Client: A methionine sits among the aromatic and aliphatic side chains on the strands of my target, a bacterial SnoaL-like domain-containing protein. How does my 70-residue minibinder meet that surface?

The target sequence: MDRREEIIRRWFRMWLEKEDRGMETVFDEDAVYVESWGPEYRGRERIRLWFQEWNTRGTVRRWDIRQFFHKDAQTVVEWYFQNAMDDGRQEIFEGMSLIRWTEEGKIAFLQEFGCNVNRYDPYRDGPEPRFRSEGAAWF

The starting binder: MEEYEFFSRKNLEFFVYLLENFGKEAVEKLAKSNSLIYYNYRETSHILGEENVSKLDSSQIEFLLRRFRR

The predicted pose of the binder on its target:
Amino acid sequence: MDRREEIIRRWFRMWLEKEDRGMETVFDEDAVYVESWGPEYRGRERIRLWFQEWNTRGTVRRWDIRQFFHKDAQTVVEWYFQNAMDDGRQEIFEGMSLIRWTEEGKIAFLQEFGCNVNRYDPYRDGPEPRFRSEGAAWF
Amino acid sequence: MEEYEFFSRKNLEFFVYLLENFGKEAVEKLAKSNSLIYYNYRETSHILGEENVSKLDSSQIEFLLRRFRR
């Protein structure tokens, strides 16, 4: 198994189990993590704080890997995500993470690109497209 | 503005990044399973023609963004 893929699976597993199983083996000390909807966590200790705090408010139910693409020191992992928040909300997203690696094989940068799982045909009613007006609701 | 979450500047630029760095084959595989890539690939192909999808420049991206916001 590719070492980079093992690290990504460890990161996902930490969320599924709500347990830090070696944040230092996954992220570089100065790593930057950007969530798809805007939040940016600069540094491994800020990422750890986010991990700890988020898990006091909800539970990750699924974070399934669909495929990996590797190019030089970059990886794109496609995933499917589902949570259950303590306030009763449940959310399902699909998306990708763009990852850049250090020479030591740790995550230096990770940016998520996610969306709600909604497929539709904007051209169903003709050549003038109709796009849905909807907000992101993943927190 | 969240009206067209699939077609934000960030998501369109990421789509272009994927084409440039990982190639059309990777994008086609993603489009089969991921809604964000599917809609960006389909809409770009519809507006610009499939032959023009792999060569998006800044002016074409701005054109697409203005159209998506309608």

Consultant: Every structure and verdict on binding here is predicted from a modelled interface, not measured. That methionine is the target's M96, and binder residues F14, L30, N34 and I37 gather around it. The binder's first two helices lie across the strands, while its opening loop and third helix reach the target's loops. Each trial is compared with the best design so far, the parent sequence.

Client: What happens with L30N, in the second helix?

Consultant: It ranks far lower. The leucine rests against the target's F69, E78 and M96, whereas the variant cannot be placed reliably. Asparagine is similar in size but polar, so the likely cost is burying an amide in a mostly greasy spot.

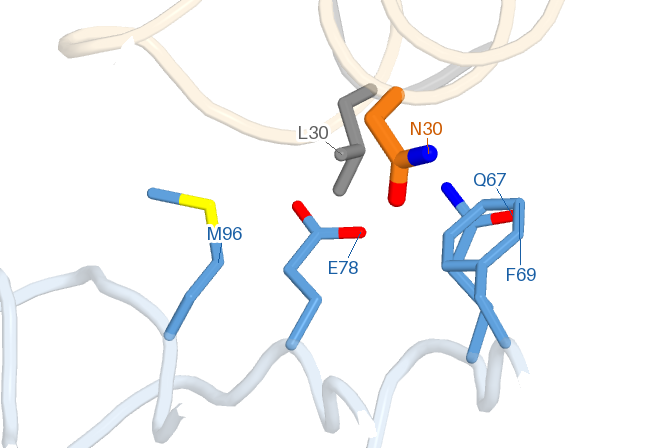
L30N laid onto the parent's pose, with the old side chain gray, the new one orange, and target residues Q67, F69, E78 and M96 blue. Dashes in these pictures mark polar contacts in a single prediction; the description keeps to bonds found in a majority of the models.

Client: And swapping neighbors in the first helix, Y17L/L18Y?

Consultant: That also ranks far lower. Binder Y17 hydrogen-bonds to the target's Q74 and R100, and binder L18 touches target V76. No trustworthy pose emerges after the swap. Leucine cannot make those bonds, and tyrosine may crowd the valine, but either mutation could be responsible.

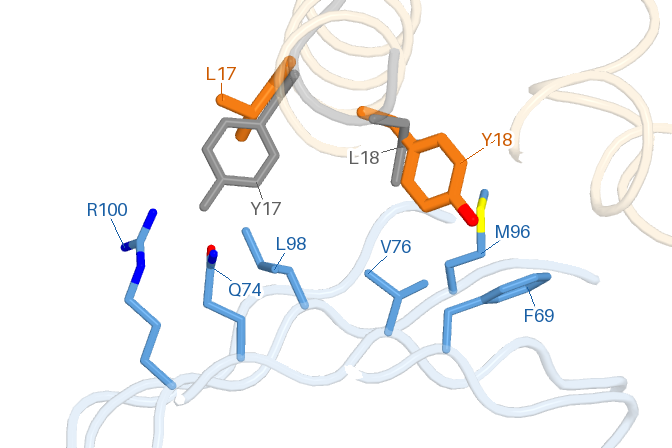
Y17L/L18Y overlaid on the parent's pose, near target Q74, V76, L98 and R100.

Client: How about Y17E/L36Y?

Consultant: The pair ranks far below the parent sequence. Glutamate removes the ring lying against target Q74 and L98, while tyrosine enlarges a third-helix leucine that meets target F113 and C115. Lost packing and crowding are both plausible, though the variant's placement is too uncertain to tell.

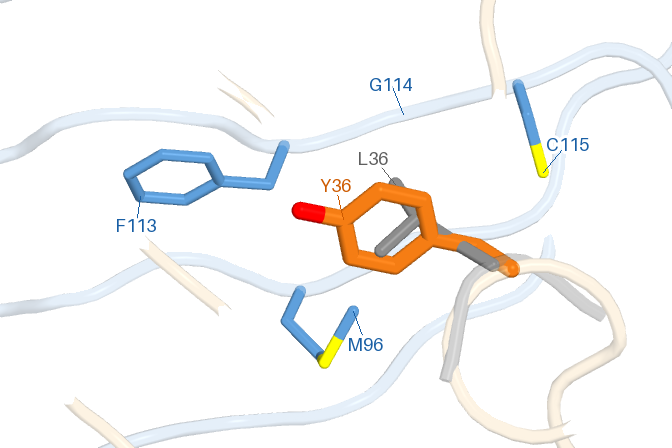
L36Y set onto the parent's pose, beside target M96, F113, G114 and C115.

Client: What does F14V/L36K do?

Consultant: It ranks far lower too. Binder F14, in the first helix, covers the target's M96, L98 and F113. Valine would fill less of that space, and lysine would bring a charge beside target F113 and C115. Both seem ill suited to a nonpolar patch, but there is no dependable pose to inspect.

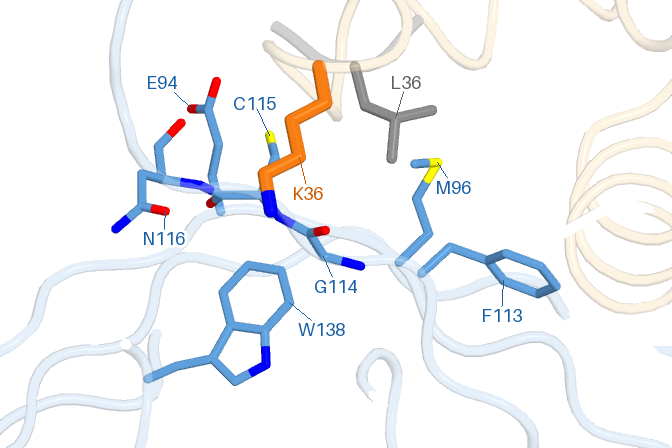
L36K superimposed on the parent's pose, with target residues including M96, F113 and C115.

Client: What about Y4E, in the opening loop?

Consultant: This one ranks lower. The tyrosine only grazes target R132, and glutamate finds no lasting partner. Farther away, binder S33 loses its hydrogen bond to target Q67, while binder N21 gains one to target K71. These mixed changes offer no clear explanation.

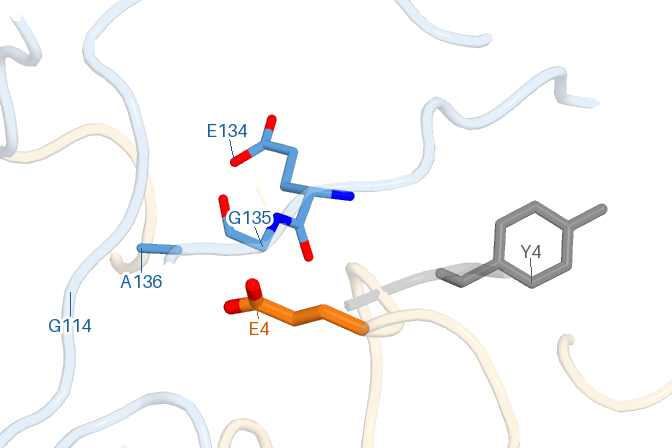
Y4E with the old binder laid onto the new pose, near target G114, E134, G135 and A136.

Client: And F6V, in the same loop?

Consultant: It ranks higher and becomes the parent sequence. Phenylalanine leans on target C115, whereas valine lies against target E134. Binder F14 also trades target L98 for V76, and binder N21 adds contact with target K71. A smaller side chain may let the loop settle more comfortably, though some of these shifts also accompany Y4E and cannot alone explain the gain.

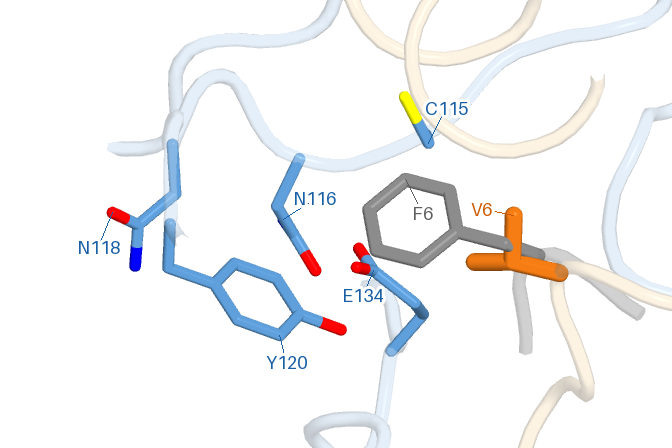
F6V among target C115, N116, N118, Y120 and E134.

Client: With V6 in place, how does F7L fare?

Consultant: Far lower in the ranking. Binder F7 sits against the target's F131, but leucine meets target W138 instead, and the binder shifts position. Since leucine is hydrophobic too, the aromatic ring's size and shape probably matter here.

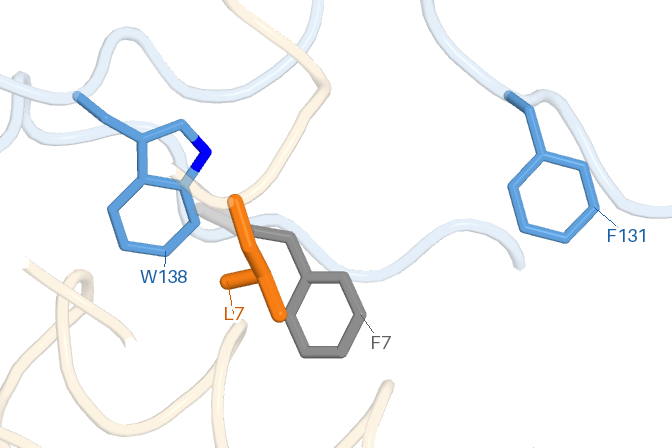
F7L with target F131 and W138.

Client: What comes of Y17H/E43L?

Consultant: The variant ranks higher, so both mutations join V6 in the parent sequence. In the outgoing parent, binder Y17 touches target Q74 and L98 without a hydrogen bond. Histidine keeps the L98 contact and bonds to Q74. In the third helix, binder E43 bonds to target Y123 and touches F131, whereas leucine nestles against target Y123 and P129. A compact polar ring plausibly suits the glutamine, and leucine the tyrosine and proline rings, but neither mutation can be credited alone.

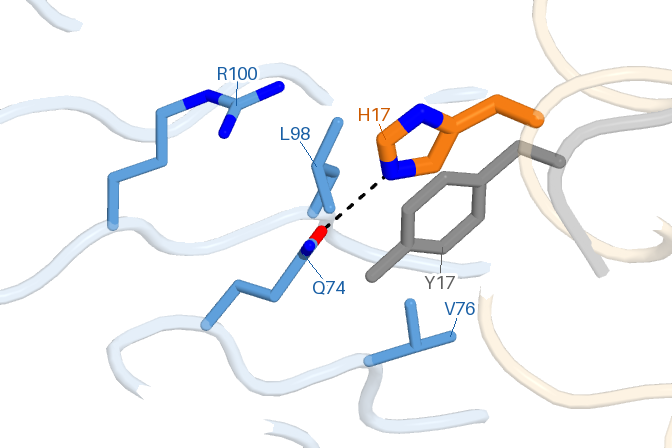
Y17H beside target Q74, V76, L98 and R100.

Client: Suppose the mutation is F7R?

Consultant: Then the design ranks far lower. Arginine lies against target W138 rather than F131, and binder Y4 loses its hold on target G114. As with leucine, giving up the contact between aromatic rings appears to unsettle the opening loop.

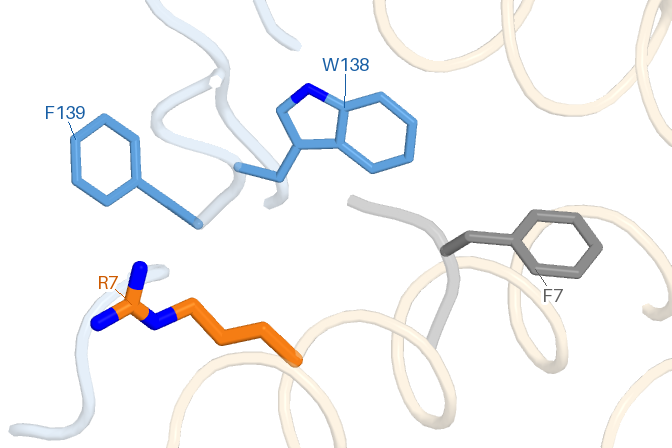
F7R near target W138 and F139, with the old binder overlaid on the new pose.

Client: What about L48V, in the third helix?

Consultant: It ranks lower. Neither side chain has a persistent contact with the target, yet binder N34 loses its contacts with target E78 and G95. Valine is less favorable in helices than leucine, so an indirect effect on the binder's fold is possible.

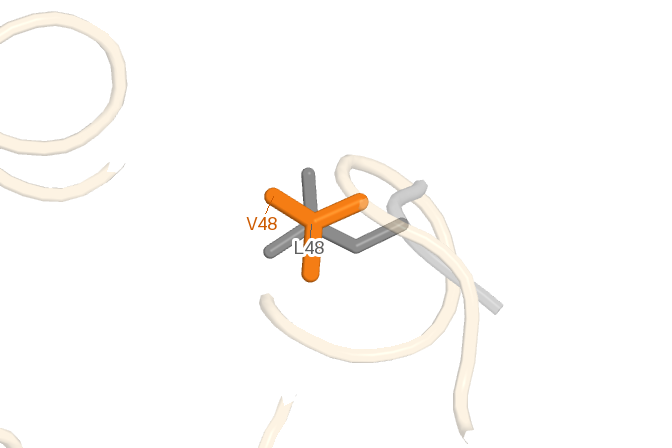
L48V, with no target residue near enough to draw.

Client: And F7R/I61V?

Consultant: That combination ranks far lower. Binder position 7 exchanges target F131 for F139, while position 61, in the fifth helix, has no regular target partner before or after. F7R alone already produces a large drop, so it is the likelier cause.

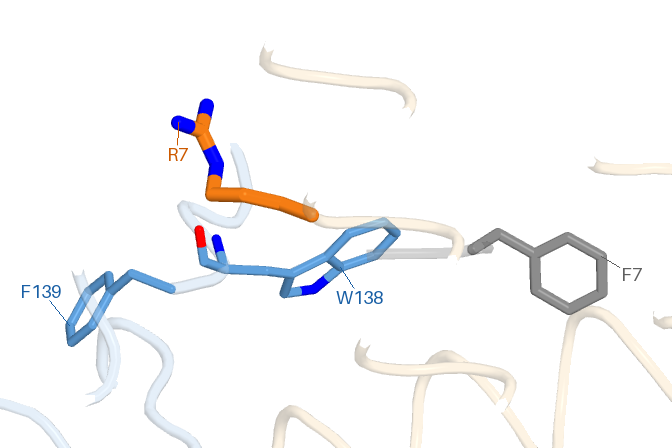
F7R from this pair, with target W138 and F139 and the old binder set onto the new pose.

Client: How does F7R/Y38S compare?

Consultant: It ranks lower than the parent sequence. Arginine again meets target F139 in place of F131, serine gives up the contact between binder Y38 and target R119, and the pose moves. The drop is milder than with F7R alone, which the contacts do not explain.

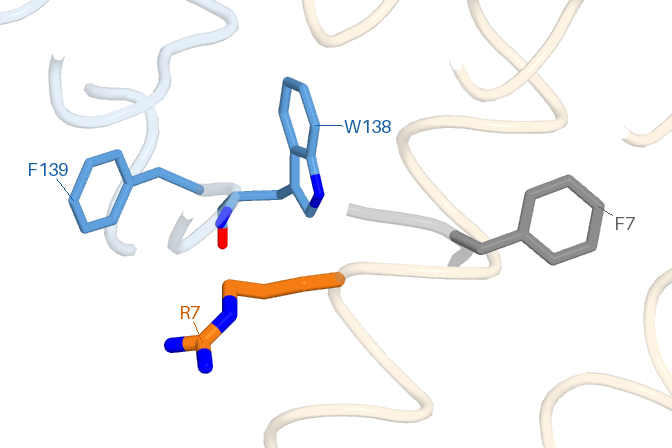
F7R beside target W138 and F139, with the old binder superimposed on this variant's pose.

Client: What happens with F14Y?

Consultant: It ranks far lower. In this parent, the phenylalanine touches target V76, M96 and F113. Tyrosine keeps the latter two but meets L98 instead of V76, and binder L18 loses that valine as well. The added hydroxyl probably fits poorly on a nonpolar surface, where it would shed water without gaining a bonding partner.

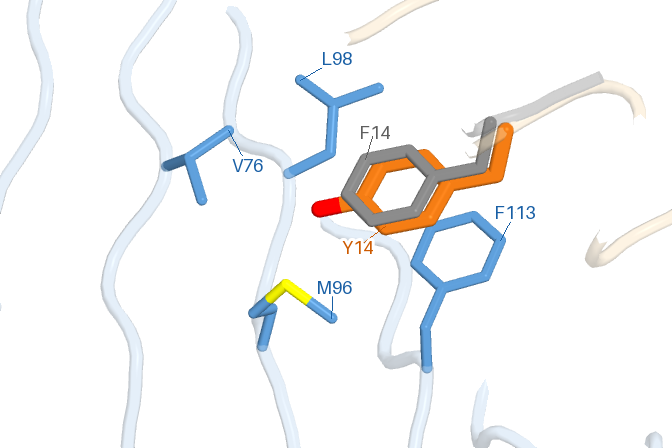
F14Y against target V76, M96, L98 and F113.

Client: And F7R/L18I?

Consultant: This trial also ranks far lower. Arginine leaves target F131, touching F139 and hydrogen-bonding to the backbone of target W138. Isoleucine preserves the leucine's contact with target V76. The result resembles F7R alone, suggesting that a new hydrogen bond does not make up for the aromatic contact.

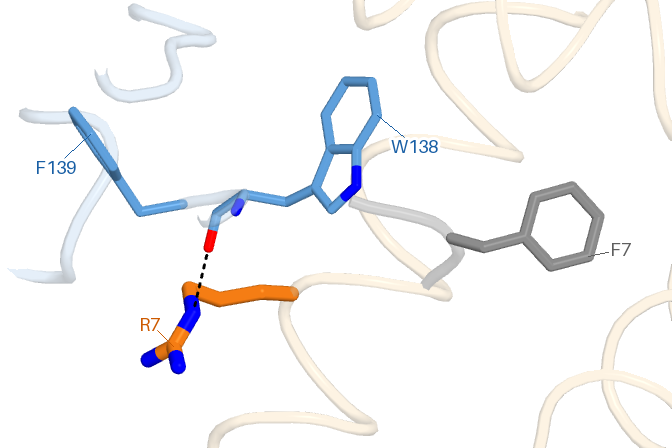
F7R with target W138 and F139, the old binder placed on the new pose.

Client: Where does S33T/R67E land?

Consultant: Lower than the parent sequence. Binder S33, in the second helix, bonds to target R66 through its backbone and also to target Q67 and E78. Threonine keeps all but the Q67 bond, perhaps because its methyl group restricts the hydroxyl's orientation. Binder position 67 makes no stable target contact either way, but its charge reversal could also contribute.

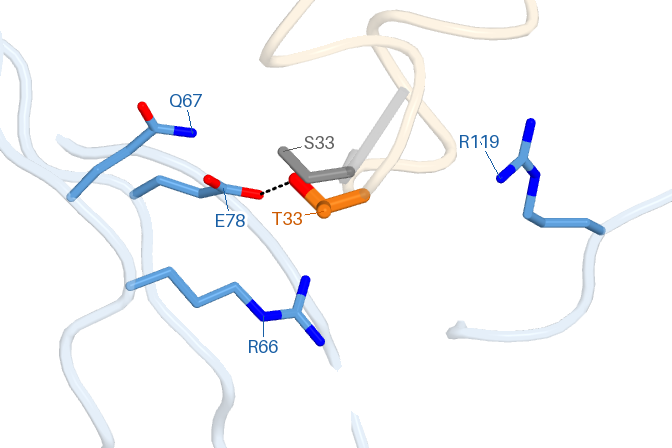
S33T among target R66, Q67, E78 and R119.

Client: What about N21Q/R42T?

Consultant: Together they rank lower. Glutamine retains binder N21's hydrogen bonds to target K71 and Q74 and adds packing against both. Threonine, in the third helix, loses the salt bridge from binder R42 to target D121. That loss is the more obvious suspect, although the trial does not separate the two.

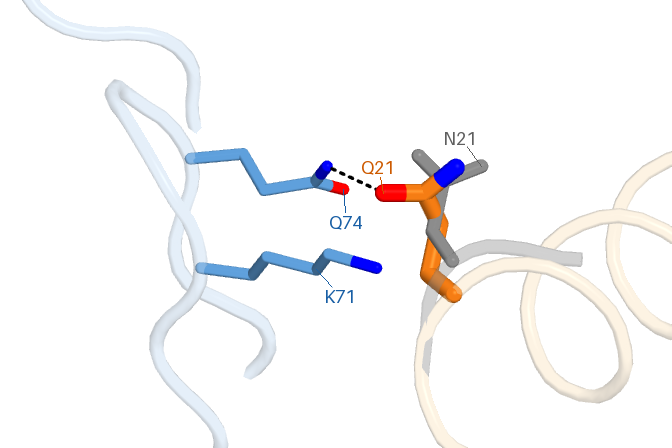
N21Q next to target K71 and Q74.

Client: How does E2R do?

Consultant: It ranks lower. Glutamate at this loop position has no settled contact, and arginine merely brushes target E134. Elsewhere, binder F14 loses target V76 and binder F68 loses target F131. Nothing at the mutated position clearly accounts for the decline.

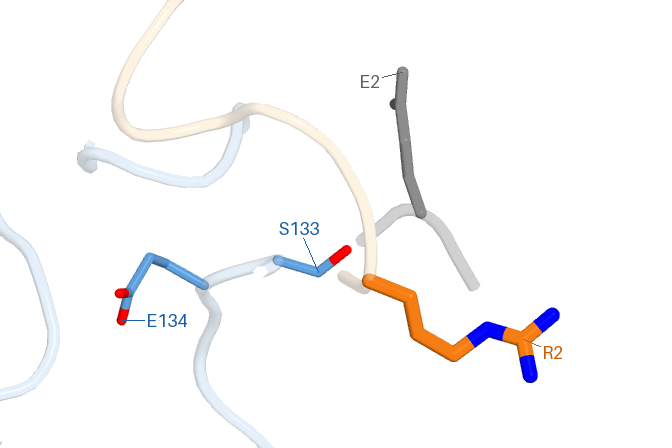
E2R near target S133 and E134, with the old binder laid over the new pose.

Client: And E13K, in the first helix?

Consultant: This charge reversal ranks lower as well. Neither residue engages the target consistently, but hydrogen bonds from binder N21 to target K71 and from binder N34 to target G95 disappear. Lysine might repel the binder's own K10, a helical turn away, though that is conjecture.

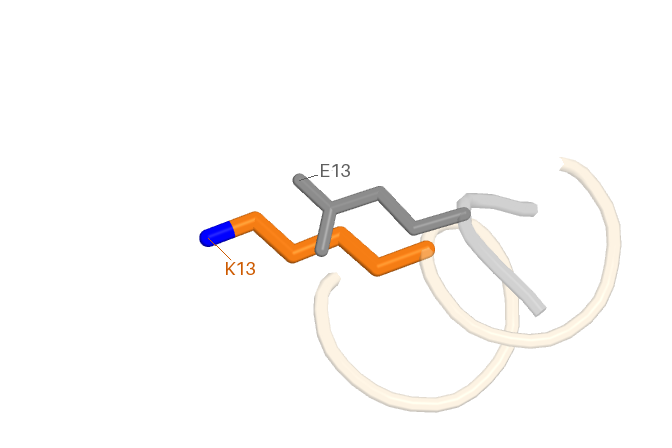
E13K, with no target residue within drawing distance.

Client: What does H17Q/H46I give?

Consultant: A design that ranks far lower. Glutamine only skims target Q74 and L98, where histidine has a hydrogen bond and packing, and binder N21 and F22 also lose contact with Q74. In the third helix, isoleucine touches target Y123 just as binder H46 does. The loosening around target Q74 points toward position 17, without clearing the other mutation.

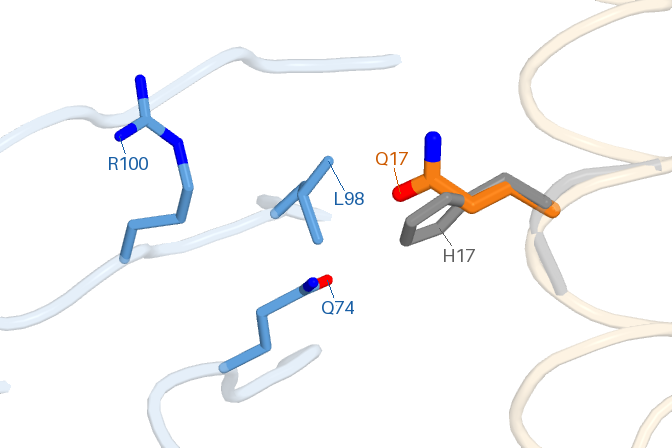
H17Q beside target Q74, L98 and R100.

Client: Which design is best overall?

Consultant: The one carrying F6V/Y17H/E43L. It ranks far higher than the start, and its interface is predicted with confidence.

Its sequence: MEEYEVFSRKNLEFFVHLLENFGKEAVEKLAKSNSLIYYNYRLTSHILGEENVSKLDSSQIEFLLRRFRR

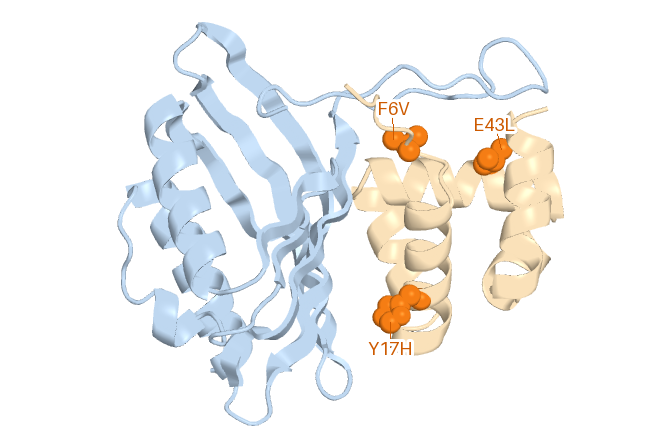
The whole final complex, with the target pale blue, the binder pale orange, and the side chains of F6V/Y17H/E43L as orange spheres.

Client: So what does this target want from a binder?

Consultant: The predictions favor a nonpolar center over the target's strands. Binder F14, L18, F22, L30, L36 and I37 cover target F69, V76, M96 and F113. The clearest evidence is for phenylalanine at 14 and leucine at 30, where more polar replacements of similar size rank far lower. Binder position 7 favors phenylalanine against target F131, with both leucine and arginine faring poorly.

Around that center, the favored design has the smaller valine at 6, histidine at 17 bonding to target Q74, and leucine at 43 against target Y123 and P129. It keeps serine at 33 for target Q67 and E78, and arginine at 42 for target D121. Apart from valine, those preferences come from paired mutations and are less certain.

The predictions disfavor putting polar groups in the center, removing the ring at binder position 7, or thinning the surrounding hydrogen bonds. They also argue against treating residues outside the interface as free to change, since E2R, E13K and L48V each rank lower despite having little or no contact with the target.